The binding site on this bacterial 1-acyl-sn-glycerol-3-phosphate acyltransferase poses a mixed chemical problem. Nonpolar helix faces lie beside strand edges that offer backbone hydrogen bonds and loops rich in lysine and arginine, so a binder has to cover a greasy surface while accommodating polar and charged groups. All structures here are computed, and whether a mutation helps or hurts binding is a prediction that no experiment has checked.

Target sequence: MKKICIALVKLFGWKYDVPHPHGSRPEIEHAVYIMAPHTSVWDFLLGVTCLWVLKVNYGVFIKKEFFNFFTRRVLIHYGGVPIDRGNRKNHMVEQAVKLYNENERQVIVITPEGTRKPVKRWKRGFYEIATQANVPIVLTYGDYKKKIMGVGPTFYPTGDFDADMVKIKEYYKQFTARHPEKYIKD

The starting design is a 69-residue minibinder with two helices joined by an acidic loop: SLEKLMPVIIIAILLAIVSILTPIFSKMVVPGDDDDEESPEEQFKQMSEDFKEMSEDNMKLINRLLKQV

Mutations always refer to the binder. Each variant is built on and compared with the baseline, the best design up to that point.

## Variant 1: Q46H

Q46, in the binder's second helix, packs against target R116. With histidine here, the design is a poorer predicted binder. It has no reliable bound model, so its contacts are unknown. A rigid ring may fit beside the arginine less easily than a flexible amide.

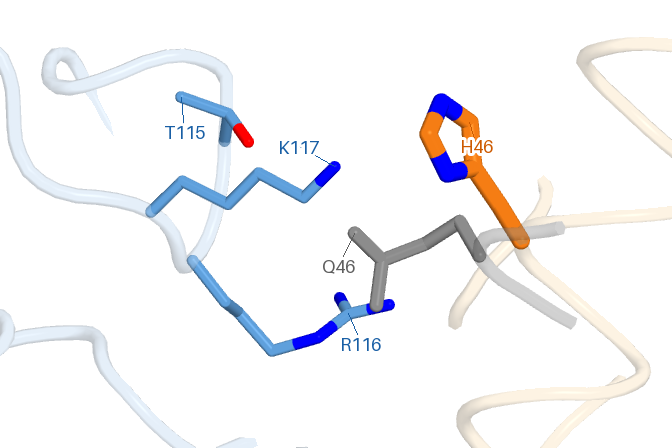
Q46H near target T115, R116 and K117, with the old side chain in gray, the new one in orange and target residues in blue. The close-ups each come from a single predicted structure, whose polar contacts are dashed; the text counts only contacts that most of the models share.

## Variant 2: M28I

M28 ends the first helix and rests against target F44, V60 and T111. Isoleucine gives a poorer predicted binder, with no dependable placement on the target. Both residues are nonpolar, which points to shape: isoleucine branches next to the backbone and lacks methionine's flexible reach.

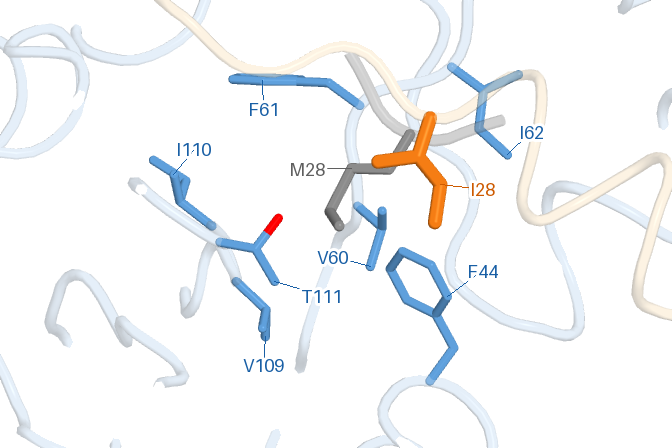
M28I with target F44, V60, I62 and T111.

## Variant 3: L15Y

Binder L15, in the first helix, lies against target F12. The tyrosine variant is a poorer predicted binder, and its binding mode is unresolved. A larger ring carrying a hydroxyl may be hard to accommodate on this nonpolar helix face.

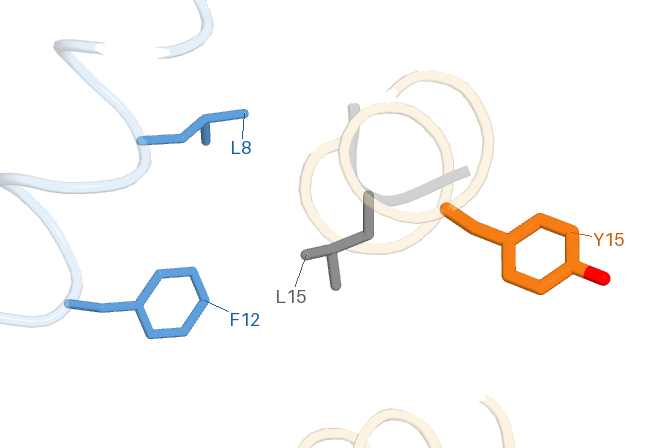
L15Y beside target L8 and F12.

## Variant 4: L21D

L21, further along the first helix, touches target M1. Changing it to aspartate makes a poorer predicted binder for which no convincing complex emerges. Aspartate is a weak helix former and puts a charge into a very hydrophobic stretch, either of which could matter more than the original contact.

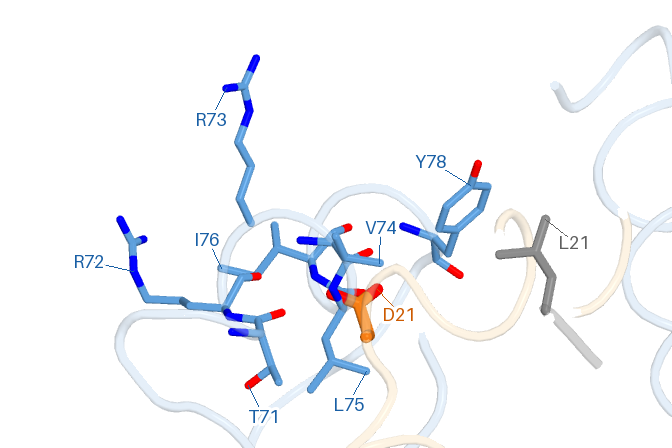
L21D, with the variant overlaid on the earlier design's pose, near target V74, L75, I76 and Y78.

## Variant 5: E38K

E38 sits in the binder's loop and only grazes target T115. After the charge reversal, the design is about as good a predicted binder as the baseline, which stays in place. Lysine grazes T115 too, while binder V18, L21 and F25 lose contact with target L8, M1 and Y78, respectively. Neither the charge nor those contacts seem decisive in this design.

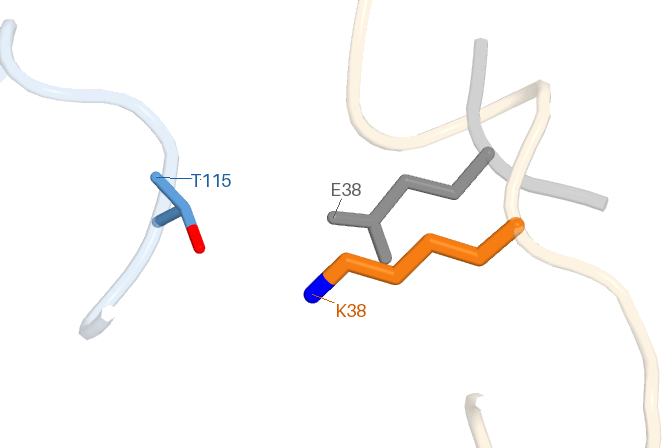
E38K next to target T115.

## Variant 6: K27R/E53D

K27, late in the first helix, brushes target F61 and I62. E53, in the second, hydrogen-bonds to target S40, H179 and the V41 backbone, packs against W42 and forms a salt bridge with R178. The pair yields a poorer predicted binder with no trustworthy pose. Aspartate keeps the charge but may be too short to reach all those partners, although the effect of K27R cannot be separated out.

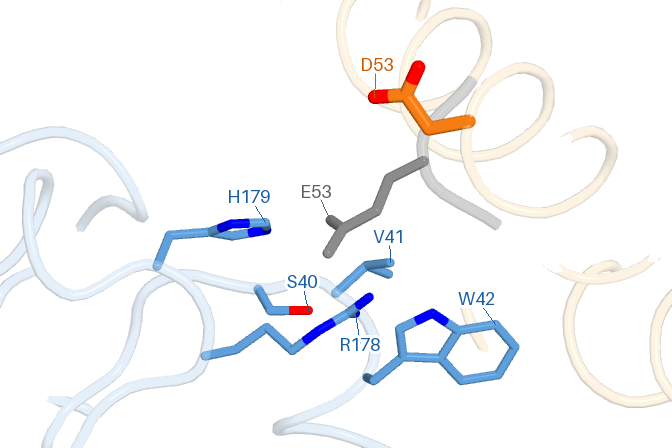
E53D, with the variant overlaid on the earlier design's pose, among target S40, V41, W42, R178 and H179.

## Variant 7: A16T

A16 lies in the first helix and has no lasting contact with the target. The threonine variant is a far better predicted binder and becomes the baseline.

T16 makes no lasting contact either. Elsewhere, binder I11 and L61 both gain packing against target L11, while binder I17 and L21 leave target M1 and binder V18 leaves target L8. Threonine may alter how the helix sits, but these contacts do not clearly account for so large a gain.

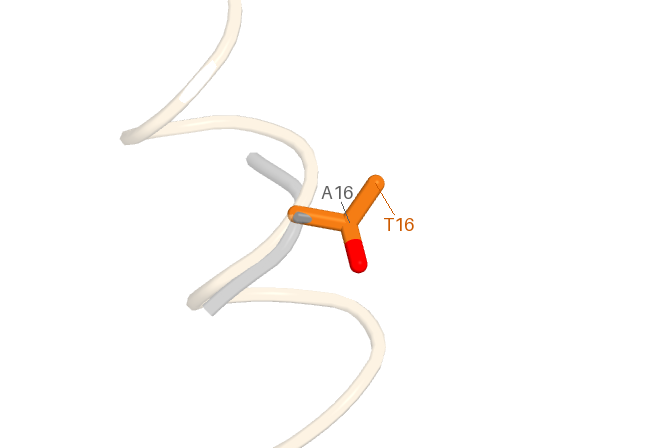
A16T, with no target residue close enough to be drawn.

## Variant 8: K27A

In the baseline that carries A16T, K27 packs against target F66. Trimming it to alanine produces a far poorer predicted binder.

A27 still touches F66 and adds a backbone hydrogen bond with target K63. Binder I24 gains target L75, and binder E53 gains contacts with target S40 and V41. Against that, binder L15, M28 and L61 lose target L8, T111 and L11, respectively. The interface seems to rearrange, but this mixed exchange leaves the size of the drop unexplained.

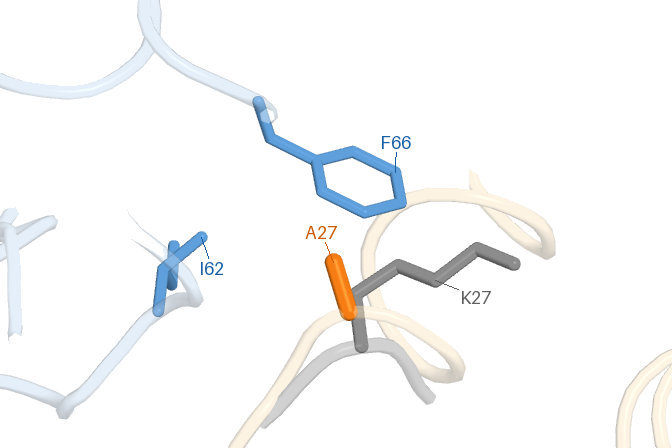
K27A near target I62 and F66.

## Variant 9: M28V

Binder M28 now contacts target V60 and T111. Valine makes this a far poorer predicted binder, one that cannot be placed with confidence. Like isoleucine, valine branches at the beta carbon, and it is shorter still. Together the two results suggest that the position needs length and flexibility as well as hydrophobicity.

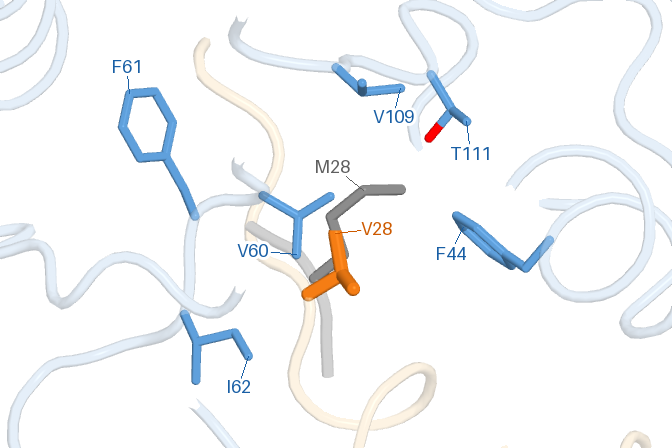
M28V with target F44, V60, I62 and T111.

## Variant 10: F25E

F25, in the first helix, sets its ring against target F44. A far poorer predicted binder results from glutamate, and no reliable complex is obtained. The likely cost is twofold: aromatic packing is removed, and a carboxylate would have to shed water to lie on a nonpolar surface.

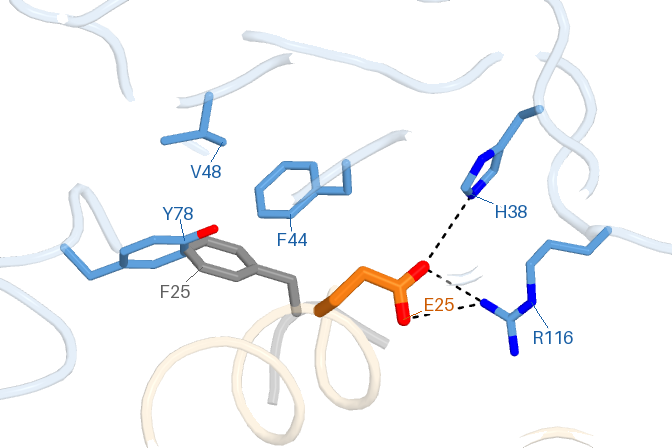
F25E near target F44, V48 and Y78.

## Variant 11: Q46D/M54Q

Both positions are in the second helix, where Q46 contacts target R116 and M54 covers target V41 and W42. The double variant is a far poorer predicted binder with an uncertain pose. Glutamine may be too polar for the valine and tryptophan surface, and aspartate, despite its complementary charge, may be too short to replace Q46. Either or both could be responsible.

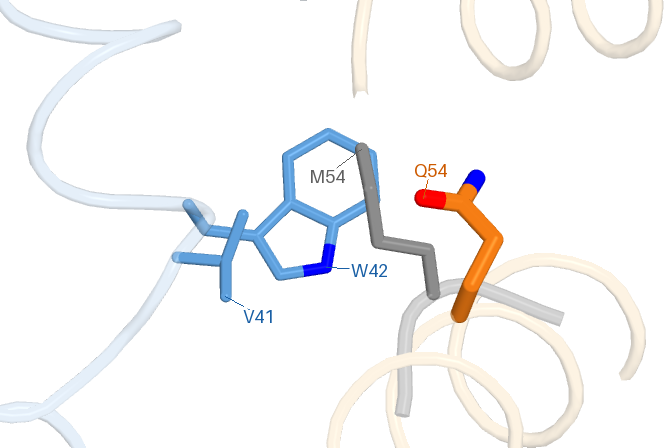
M54Q beside target V41 and W42.

## Variant 12: E53M

Binder E53 hydrogen-bonds to target S40 and H179, packs against W42 and H179, and pairs with R178. Methionine leaves the design a far poorer predicted binder, without a credible bound model. It has comparable length but cannot replace the carboxylate's hydrogen bonds or salt bridge. Read alongside the variant containing E53D, this suggests that charge matters here, and possibly reach too.

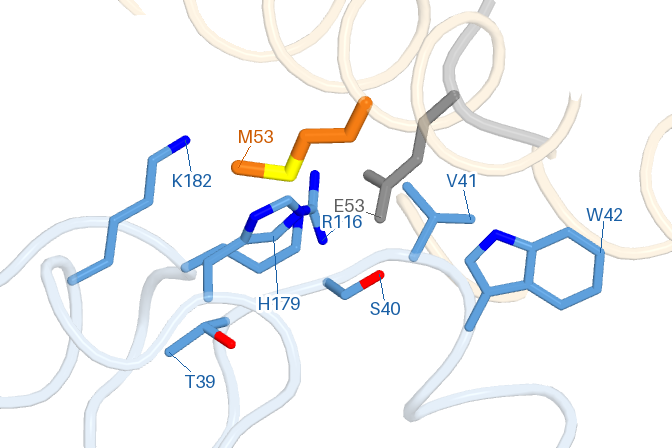
E53M among target S40, V41, W42 and H179.

## Variant 13: V30L

V30, early in the binder's loop, touches target G114 and K123. With leucine the design is a better predicted binder, and it takes over as the baseline, keeping A16T.

L30 occupies a different spot, packing against target F61, I62, K63, I83, R85 and M92 and taking over the backbone hydrogen bond to F61 from binder V29. Binder M28 leaves target V60 and T111, meets F66 and forms a backbone hydrogen bond with K63. Binder K27 ends up near the like charge of target R116. The segment appears to slip by about one residue along the target strand, probably because the longer leucine fills this pocket well.

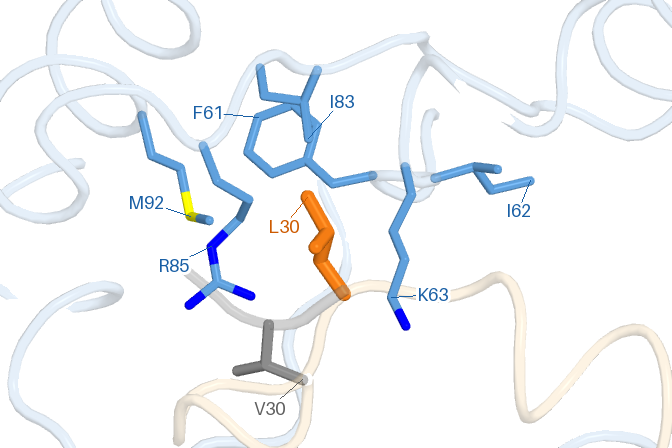
V30L, with the old binder overlaid on the new pose, near target F61, I62, K63, I83, R85 and M92.

## Variant 14: F25W

In the shifted pose, binder F25 contacts target L75. Tryptophan gives neither a better nor a poorer predicted binder, so phenylalanine is kept. W25 spreads across target F44, I62, L75 and Y78, while binder V29 loses F44. The site evidently has room for a larger aromatic ring, whose added packing may be offset by the neighbor's loss.

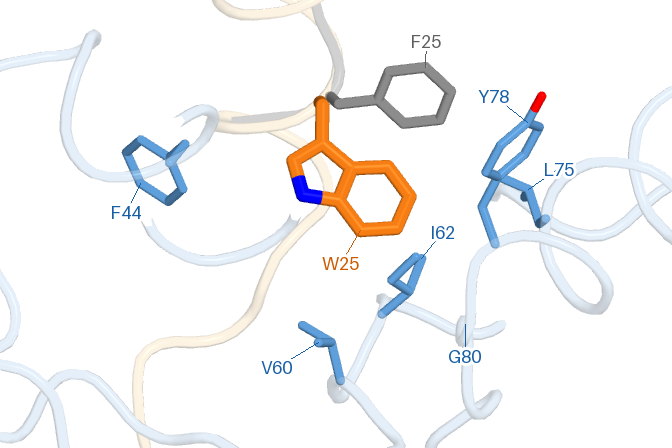
F25W among target F44, I62, L75 and Y78.

## Variant 15: K27A

Binder K27 now sits close to target R116, positive charge beside positive charge. The alanine variant is a poorer predicted binder. A27 has no persistent target contact, and binder P23 loses its packing against target V41. Any relief from repulsion is apparently outweighed. Alanine has now done worse in two settings, so the long side chain may help position the end of the helix, though the contacts do not show how.

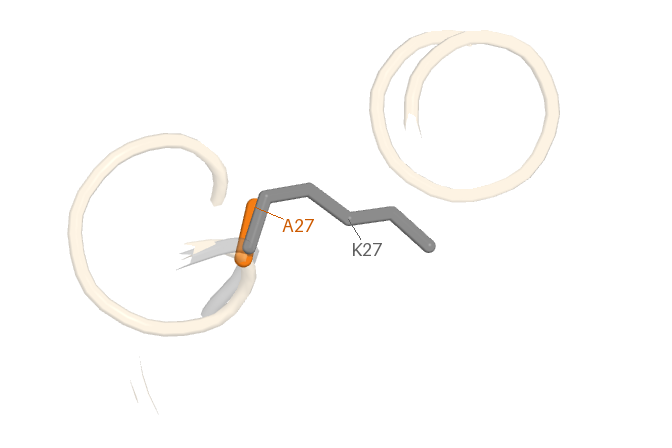
K27A, with no target residue near enough to be shown.

## Variant 16: P23V/D34E

P23, within the first helix, packs against target V41, and D34, in the loop, forms a salt bridge with target R85. Together the mutations make a better predicted binder, and both join A16T and V30L in the baseline.

Each new residue touches the target less: V23 only skims V41, and E34 holds no steady contact. The gains are along the first helix, where binder V18 meets target C5 and L8 and binder T22 meets target L45. Replacing proline restores a backbone NH and might let the helix lie more snugly, but neither mutation is tested alone.

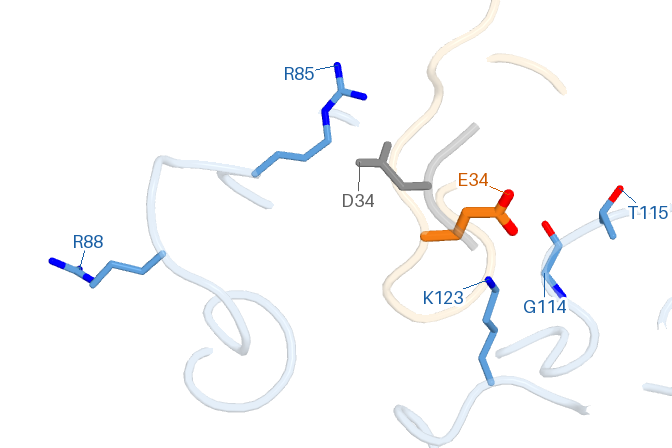
D34E near target R85, R88 and K123.

## Variant 17: R64E

R64, toward the end of the second helix, makes only marginal contact with target L11. As a predicted binder the glutamate variant is on a par with the baseline, and the mutation is not carried forward. E64 has no regular target contact, which suggests a peripheral position where charge matters little.

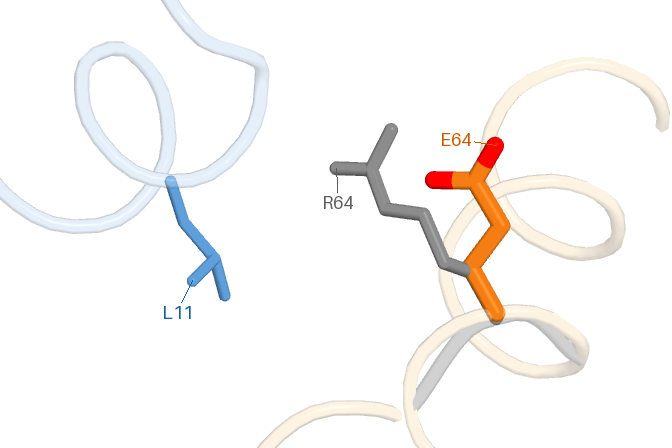
R64E near target L11.

## What the target wants

The best design overall carries A16T/P23V/V30L/D34E. It is a far better predicted binder than the starting design, and its interface is modelled with confidence.

Final sequence: SLEKLMPVIIIAILLTIVSILTVIFSKMVLPGDEDDEESPEEQFKQMSEDFKEMSEDNMKLINRLLKQV

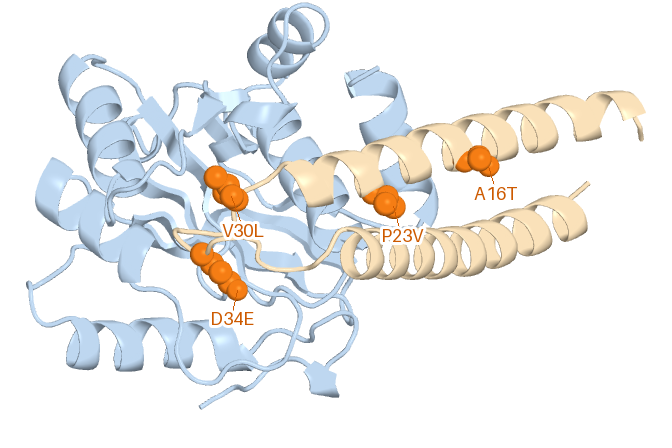
The final complex, with the target in pale blue, the binder in pale orange and side chains that differ from the start as orange spheres.

The predictions favor a largely nonpolar first helix, with binder I11, L14, L15, V18 and T22 covering target I4, C5, L8, L11, F12 and L45. Binder position 25 suits an aromatic ring near target F44. Along the target strand, the preference is for flexible methionine at binder position 28 and leucine at 30, whose backbones pair with target K63 and F61. Threonine at binder position 16 and lysine at 27 are also favored, for reasons the contacts leave unclear.

On the second helix, the predictions favor glutamate at position 53, linking target S40, R178 and H179. Around it, the model keeps binder D50 and D57 paired with target R116 and R178, nonpolar M54 over target V41 and W42, and binder L61 against target L11 and F12. Glutamine is the best residue tried at binder position 46.

In the binder, the predictions argue against acidic residues at 21 and 25, tyrosine at 15, beta-branched side chains at 28, alanine at 27 and loss of the carboxylate at 53. Charge reversals at 38 and 64 make little predicted difference where tried, although binder E38 does pair with target K117 in the final model.